Scientist: The target is the large ribosomal subunit protein bL9c from the red algal family Bangiaceae, or possibly one domain of it. The binder is a nanobody, and both chains are numbered sequentially, without an antibody numbering scheme.

The target sequence is: MSKKIIQVVLKENIQKLGKSNDVVKVATGYARNFLIPNKMASVATVGMLNQQKLYAAIKEKKIIFAKENARKTQQLLEEIQKFSISKKTGDGETIFGSVTEKEISQIIKNTTNVDIDKQNILIPEIKTIGLYNIEIKLFNQVTANIQLQVLPESN

The starting nanobody is: QVQLVESGGGLVQAGGSLRLSCAASGSILSINAMGWYRQAPGKQREVVATSYNGGLTKYADSVKGRFTISRDNDKNTVDLQMNNLKPEDTADYYCRALIILLTGFLEYYWGQGTQVTVSS

Here is the predicted structure of the unmutated complex.
């Protein structure tokens, strides 16, 4: 059966087909009898197809940029290696509360001016003074491994 | 779009002092680290000292107690005060900075180097 295919630009998000402004290949009848009459898509011109190639190149460039930034951030964090925080202590070496991912993110920001999403900071439960290993996921396959020294607060 | 310029190198007798300075200019959003590296003839480039934000500094063991790194964030400069210089300190000294550009891109920059010669 010779079934013609046409490329269309989506005007809205359509489940299982694509997002608004995506160029997709669909059966000509589906486009002609449903998508286009309902203003859900329009016929893709040569110019629209060229614009889609440009968007794909821009997206790829953004991924490369983000990964390179993550690698440089990884290098910076691992050059420093050890970060410190002071916490009030109770009995023995136990600290009041715990060290949180937010606190670690703030220490890194203060030391490096780099913003780290606290959701990407992986820590054990930290309730005592000591030295802890911290894993920070900066990007896919880019992880920094650093140490946190928890010290008793003066006073 | 970023330039690092070193100054302060020269010839000095053993036991003497020199102060190196490095200034960063260009399209800088922030400076994440600034420091000094050196390369002696026939040797690999090695770290001397690095200044991070929040007052954190790190030194190579061979220069601890003799060299002091300091940073002026208003001028985007880093200085290296080198005291009690030894012939072994003879090298080209390079400024390095990790900089966030106005575009958001992180990049390492190097200066052109300044020669330090310590005669015995």

Where is the site?

Colleague: It is mostly helical, covering the target's exposed residues from Phe65 to Ile80, plus Asn110 to Val114, where a helix runs into a loop. Nothing here is measured in a lab: every structure and outcome is a computed prediction.

Scientist: The binder's Phe105, in CDR3, rests against target Phe65 and Glu68. Suppose p.Phe105Leu is present. Is the nanobody predicted to become a poorer binder?

Colleague: No, about as good as before. Leucine gives up those contacts and only grazes target Asn69, which suggests the ring contributes little. The starting design remains the current lead.

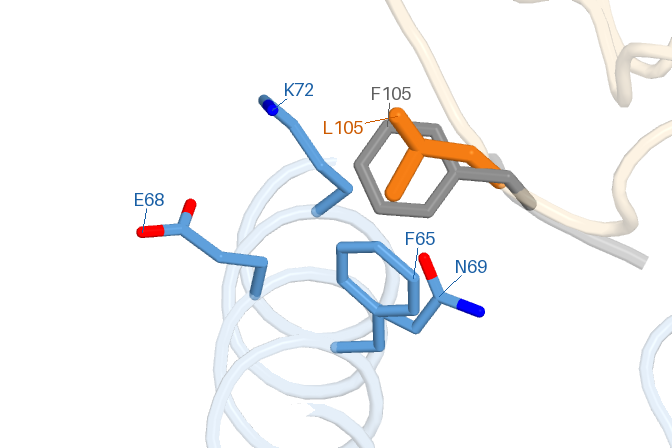
The p.Phe105Leu substitution near target Phe65, Glu68 and Asn69, with the old side chain gray, the new one orange and target residues blue. Each close-up shows one of several predicted models, with close polar atoms joined by dashes; the text follows the consensus of the predictions, so the two can differ.

Scientist: The binder's Tyr108, also in CDR3, lies against target Gln75. Does p.Tyr108Arg lose or gain predicted affinity?

Colleague: It loses a great deal, and the model cannot place the nanobody reliably, leaving no new contacts to interpret. Arginine removes a flat ring and brings positive charge near target Lys72, either of which could hurt.

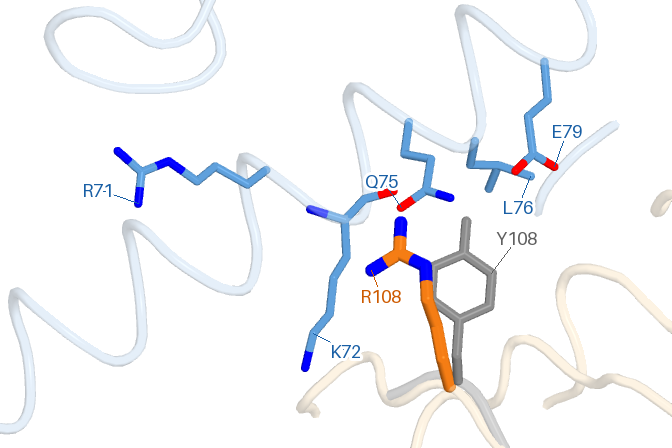
The p.Tyr108Arg variant laid onto the earlier pose, near target Lys72, Gln75 and Glu79.

Scientist: In CDR2, the binder's Tyr52 covers target Leu76 and Ile80. Does p.Tyr52Leu retain, exceed or fall short of the current lead's predicted binding?

Colleague: It falls far short, with no dependable pose. Leucine is hydrophobic too, so I infer that this nonpolar patch needs something more, perhaps the ring's breadth and reach.

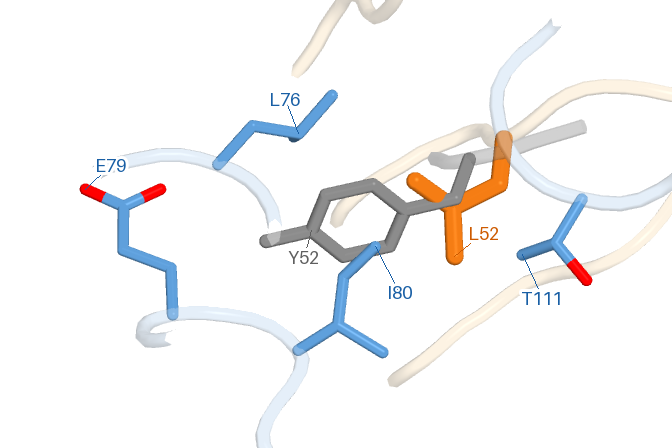
The p.Tyr52Leu substitution beside target Leu76 and Ile80.

Scientist: Suppose p.Tyr52Thr replaces that same ring over target Leu76 and Ile80. Would you expect a poorer binder?

Colleague: Yes, a much poorer one, and its placement is uncertain. Threonine keeps a hydroxyl, but is probably too short to cover the patch.

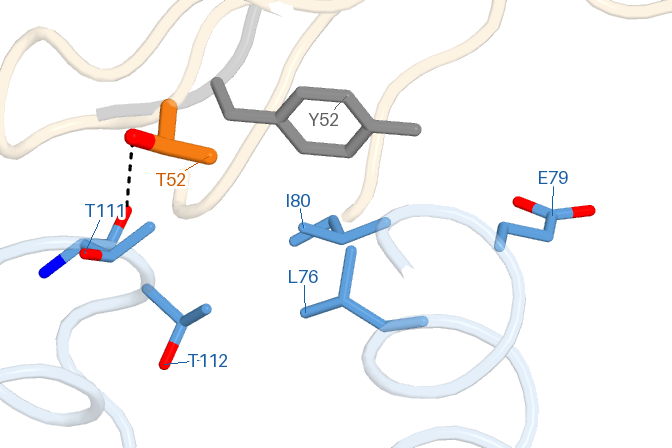
The p.Tyr52Thr substitution near target Leu76, Ile80 and Thr111.

Scientist: The binder's Leu106, in CDR3, leans on target Lys72, and its backbone hydrogen-bonds to Asn69 and Lys72. Does p.Leu106Pro gain or lose affinity in the model?

Colleague: It loses heavily, and no convincing complex emerges. Proline lacks a backbone NH and restricts the loop's shape, so it may disrupt those bonds as well as removing leucine's packing.

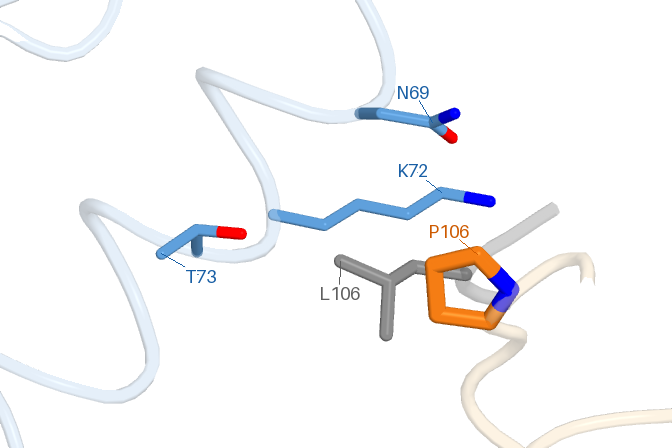
The p.Leu106Pro substitution beside target Asn69, Lys72 and Thr73.

Scientist: Back at the binder's Tyr52, on target Leu76 and Ile80, does p.Tyr52Arg match, exceed or fall below the current lead's computed binding?

Colleague: It falls far below, without a trustworthy pose. Arginine has length, but its charged tip is presumably a poor substitute for a ring on a greasy surface.

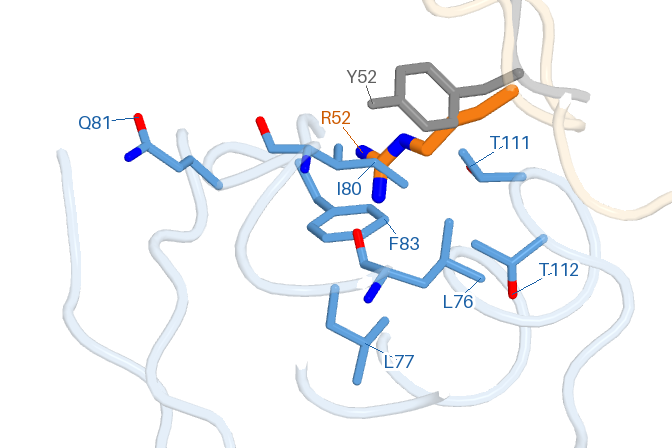
The p.Tyr52Arg variant laid onto the earlier pose, near target Leu76, Ile80 and Phe83.

Scientist: The binder's Leu56, in CDR2, touches target Ile80 and Thr111. With p.Leu56Ser present, is the predicted binding poorer?

Colleague: Yes, far poorer, and the docking becomes unreliable. Small, polar serine probably cannot supply the nonpolar cover that leucine gives this edge of the site.

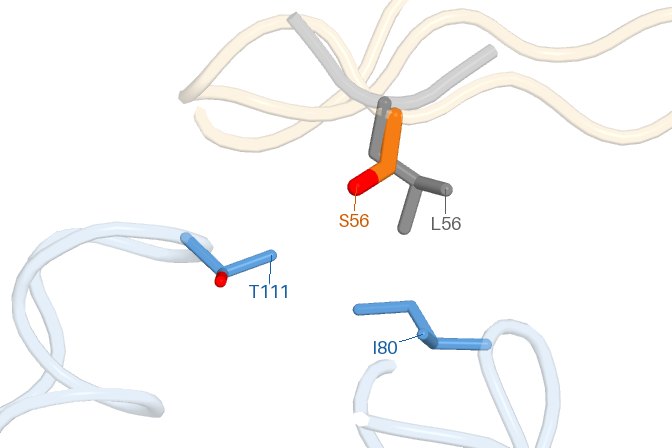
The p.Leu56Ser substitution near target Ile80 and Thr111.

Scientist: Take the binder's Phe105 again, against target Phe65 and Glu68. Does p.Phe105Arg lose or gain predicted affinity?

Colleague: It gains, and this variant becomes the current lead. Arginine still packs against target Phe65 and adds a salt bridge to Glu68. Elsewhere, the binder's Tyr108 picks up target Lys72, while its Leu56 loses target Ile80. Since leucine at 105 makes little difference, the charge pairing is the likely benefit.

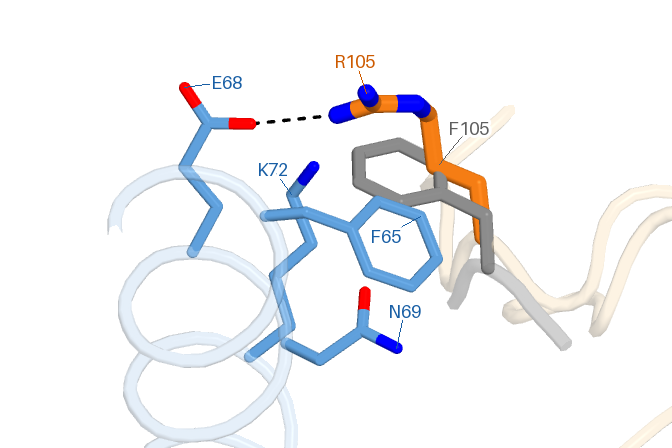
The p.Phe105Arg substitution beside target Phe65 and Glu68.

Scientist: With Arg105 carried forward, the binder's Tyr52 still sits on target Leu76 and Ile80. Does p.Tyr52Glu retain, exceed or fall short of this lead's modelled binding?

Colleague: It falls short by a wide margin, with no settled pose. A carboxylate is costly to strip of water against hydrocarbon, and nearby target Glu79 may repel it.

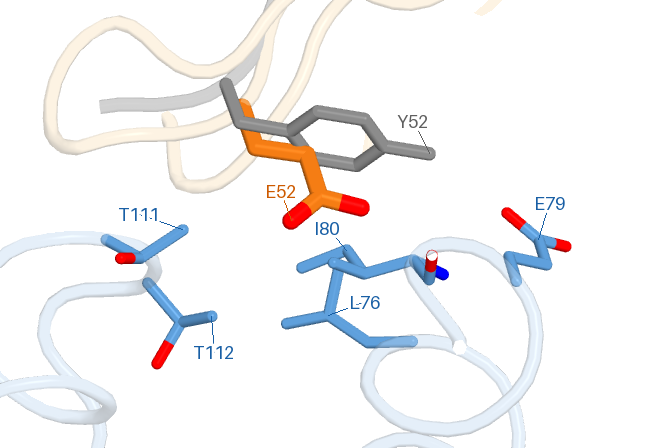
The p.Tyr52Glu variant laid onto the earlier pose, near target Leu76, Glu79 and Ile80.

Scientist: Suppose p.Tyr52Asp takes the ring's place on those target residues. Is a poorer binder predicted?

Colleague: Yes, much poorer, again without a credible placement. Aspartate has the same charge as glutamate and less reach, so it probably leaves the patch uncovered too.

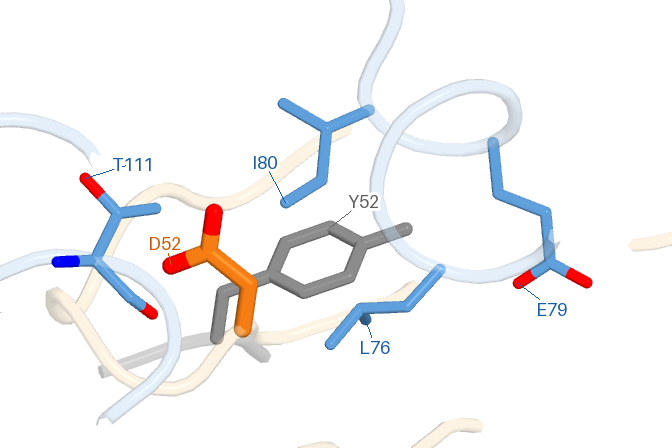
The p.Tyr52Asp variant laid onto the earlier pose, near target Leu76, Glu79 and Ile80.

Scientist: The binder's Leu98, in CDR3, also contacts target Leu76. Does p.Leu98Lys gain or lose computed affinity?

Colleague: It loses sharply, and the complex is poorly defined. Lysine would trade a leucine-to-leucine contact for a charge on a nonpolar surface near target Lys72, which plausibly explains the loss.

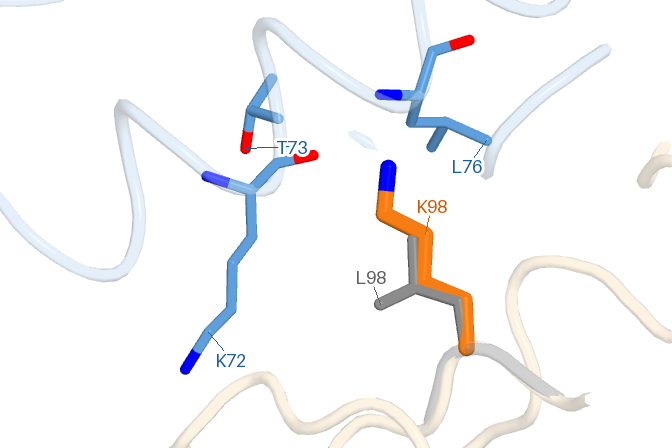
The p.Leu98Lys variant laid onto the earlier pose, near target Lys72, Thr73 and Leu76.

Scientist: Consider p.Tyr52Leu, now alongside Arg105, replacing the ring on target Leu76 and Ile80. Is predicted binding retained, raised or lowered?

Colleague: It is greatly lowered, with no reliable pose. The added salt bridge apparently cannot compensate for losing the tyrosine.

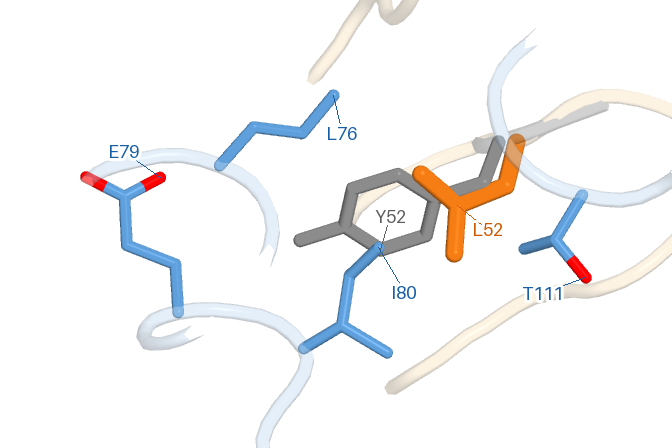
The p.Tyr52Leu substitution in the Arg105 background, beside target Leu76 and Ile80.

Scientist: The binder's Leu106 still packs against target Lys72, with backbone bonds to Asn69 and Lys72. Would p.Leu106Lys make a poorer binder in the model?

Colleague: Yes, a far poorer one, which cannot be placed with confidence. Unlike proline, lysine keeps its backbone NH, so the side chain seems to matter too. Leucine can lie along the hydrocarbon stem of target Lys72, whereas another lysine brings a like charge.

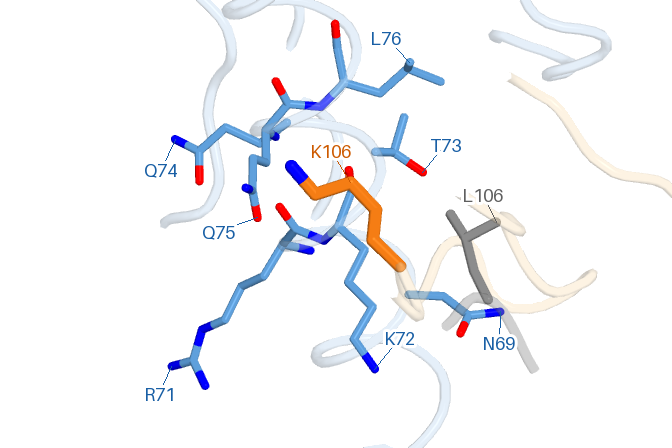
The p.Leu106Lys variant laid onto the earlier pose, near target Asn69, Arg71 and Lys72.

Scientist: In the current lead, the binder's Leu56 packs only against target Thr111. Does p.Leu56Ser lose or gain predicted affinity here?

Colleague: It loses a lot. Serine just brushes target Thr111, and the binder's Asn53 stops packing there too. The binder's Leu106 gains contact with target Asn69, but its Arg105 comes close to the like-charged target Lys72. I infer that Leu56 helps seat the whole interface, even without touching target Ile80.

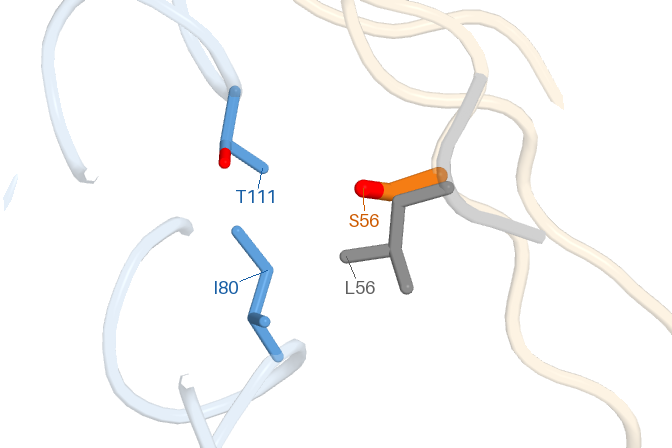
The p.Leu56Ser substitution in the Arg105 background, near target Ile80 and Thr111.

Scientist: The binder's Tyr108 now rests on target Lys72 and Gln75. Does p.Tyr108Val retain, exceed or fall short of the current lead's expected binding?

Colleague: It falls far short, and its pose is uncertain. Valine is uncharged yet fares badly, as arginine does, so losing the broad ring is the likelier common cause.

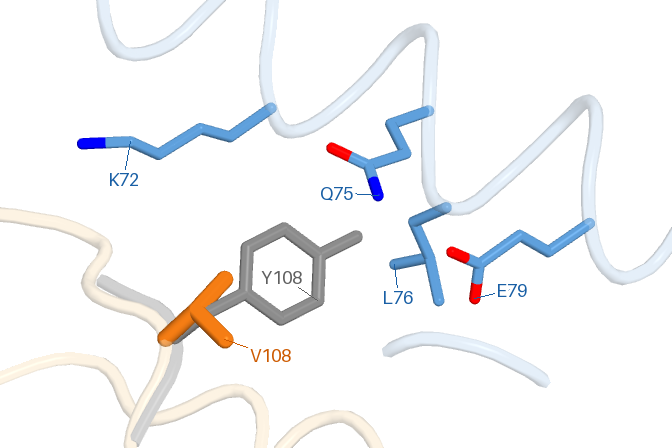
The p.Tyr108Val variant laid onto the earlier pose, near target Lys72 and Gln75.

Scientist: Suppose p.Tyr52Arg joins Arg105, again removing the ring from target Leu76 and Ile80. Is the predicted binder poorer?

Colleague: Yes, by a long way, with no dependable complex. In either background, a flexible, charged chain seems unable to do the ring's job.

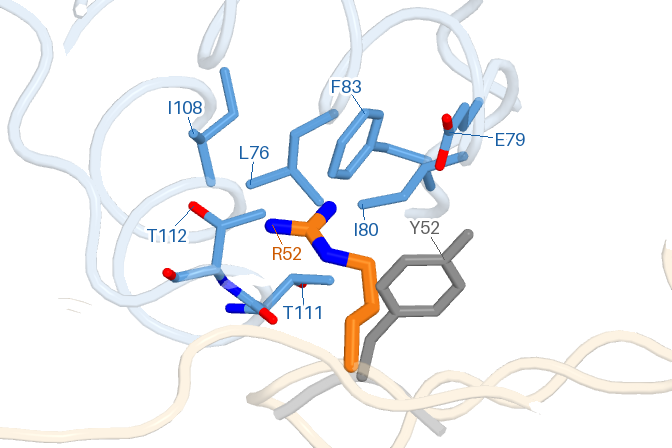
The p.Tyr52Arg variant in the Arg105 background, laid onto the earlier pose near target Leu76, Ile80 and Thr111.

Scientist: The binder's Asn53, in CDR2, packs against target Thr111 and shares a backbone-to-backbone hydrogen bond with it. Does p.Asn53Ala lose or gain predicted affinity?

Colleague: It gains, and becomes the current lead. Alanine packs against target Thr112, and the backbone bond to Thr111 passes to the binder's Gly54. The binder's Leu106 also gains packing against target Asn69. A smaller side chain may let CDR2 settle more comfortably against the end of the helix.

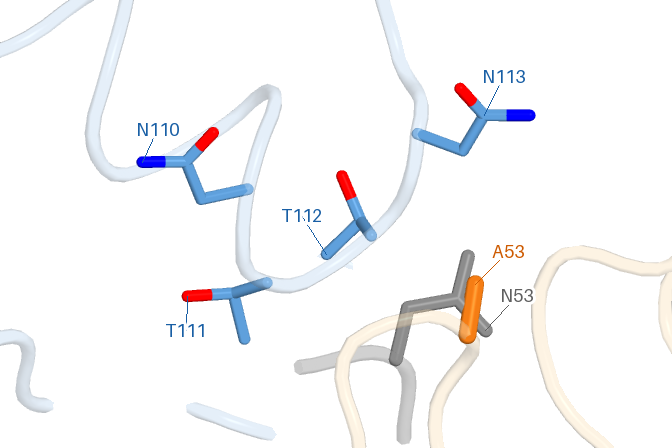
The p.Asn53Ala substitution beside target Thr111 and Thr112.

Scientist: Which design is best overall?

Colleague: The one carrying p.Asn53Ala/p.Phe105Arg. It is predicted to bind far better than the starting nanobody, and its modelled interface is confident.

Its sequence is: QVQLVESGGGLVQAGGSLRLSCAASGSILSINAMGWYRQAPGKQREVVATSYAGGLTKYADSVKGRFTISRDNDKNTVDLQMNNLKPEDTADYYCRALIILLTGRLEYYWGQGTQVTVSS

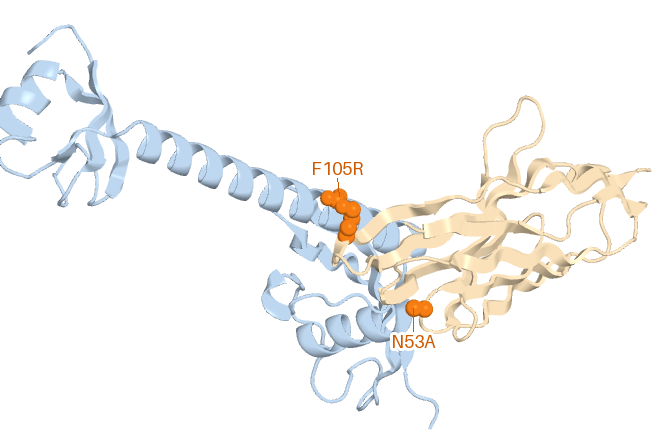
The final complex, with the target pale blue, the binder pale orange and the side chains of p.Asn53Ala/p.Phe105Arg as orange spheres.

Scientist: So what does this target want from a binder?

Colleague: The predictions favor nonpolar cover over target Leu76 and Ile80, supplied by the binder's Tyr52 and Leu98, with its Leu56 alongside on target Thr111. They also favor the binder's Leu106 and Tyr108 against target Lys72, with the ring extending to Gln75. No other aromatic residue is tested at either tyrosine, so the need for a ring is an inference.

At the edges, they favor arginine at binder position 105, pairing with target Glu68, and a small alanine at 53, against target Thr112. The modelled interface also keeps salt bridges from the binder's Arg96 to target Glu79 and from its Glu107 to target Lys72. The binder's Asn32, Lys58 and Gly104 add hydrogen bonds, though none of these residues is varied.

The predictions argue against smaller or charged replacements for the binder's Tyr52 and Tyr108, serine at 56, lysine at 98 or 106, and proline at 106. Charge appears to help where it meets an opposite partner, and to hurt where it displaces close nonpolar packing.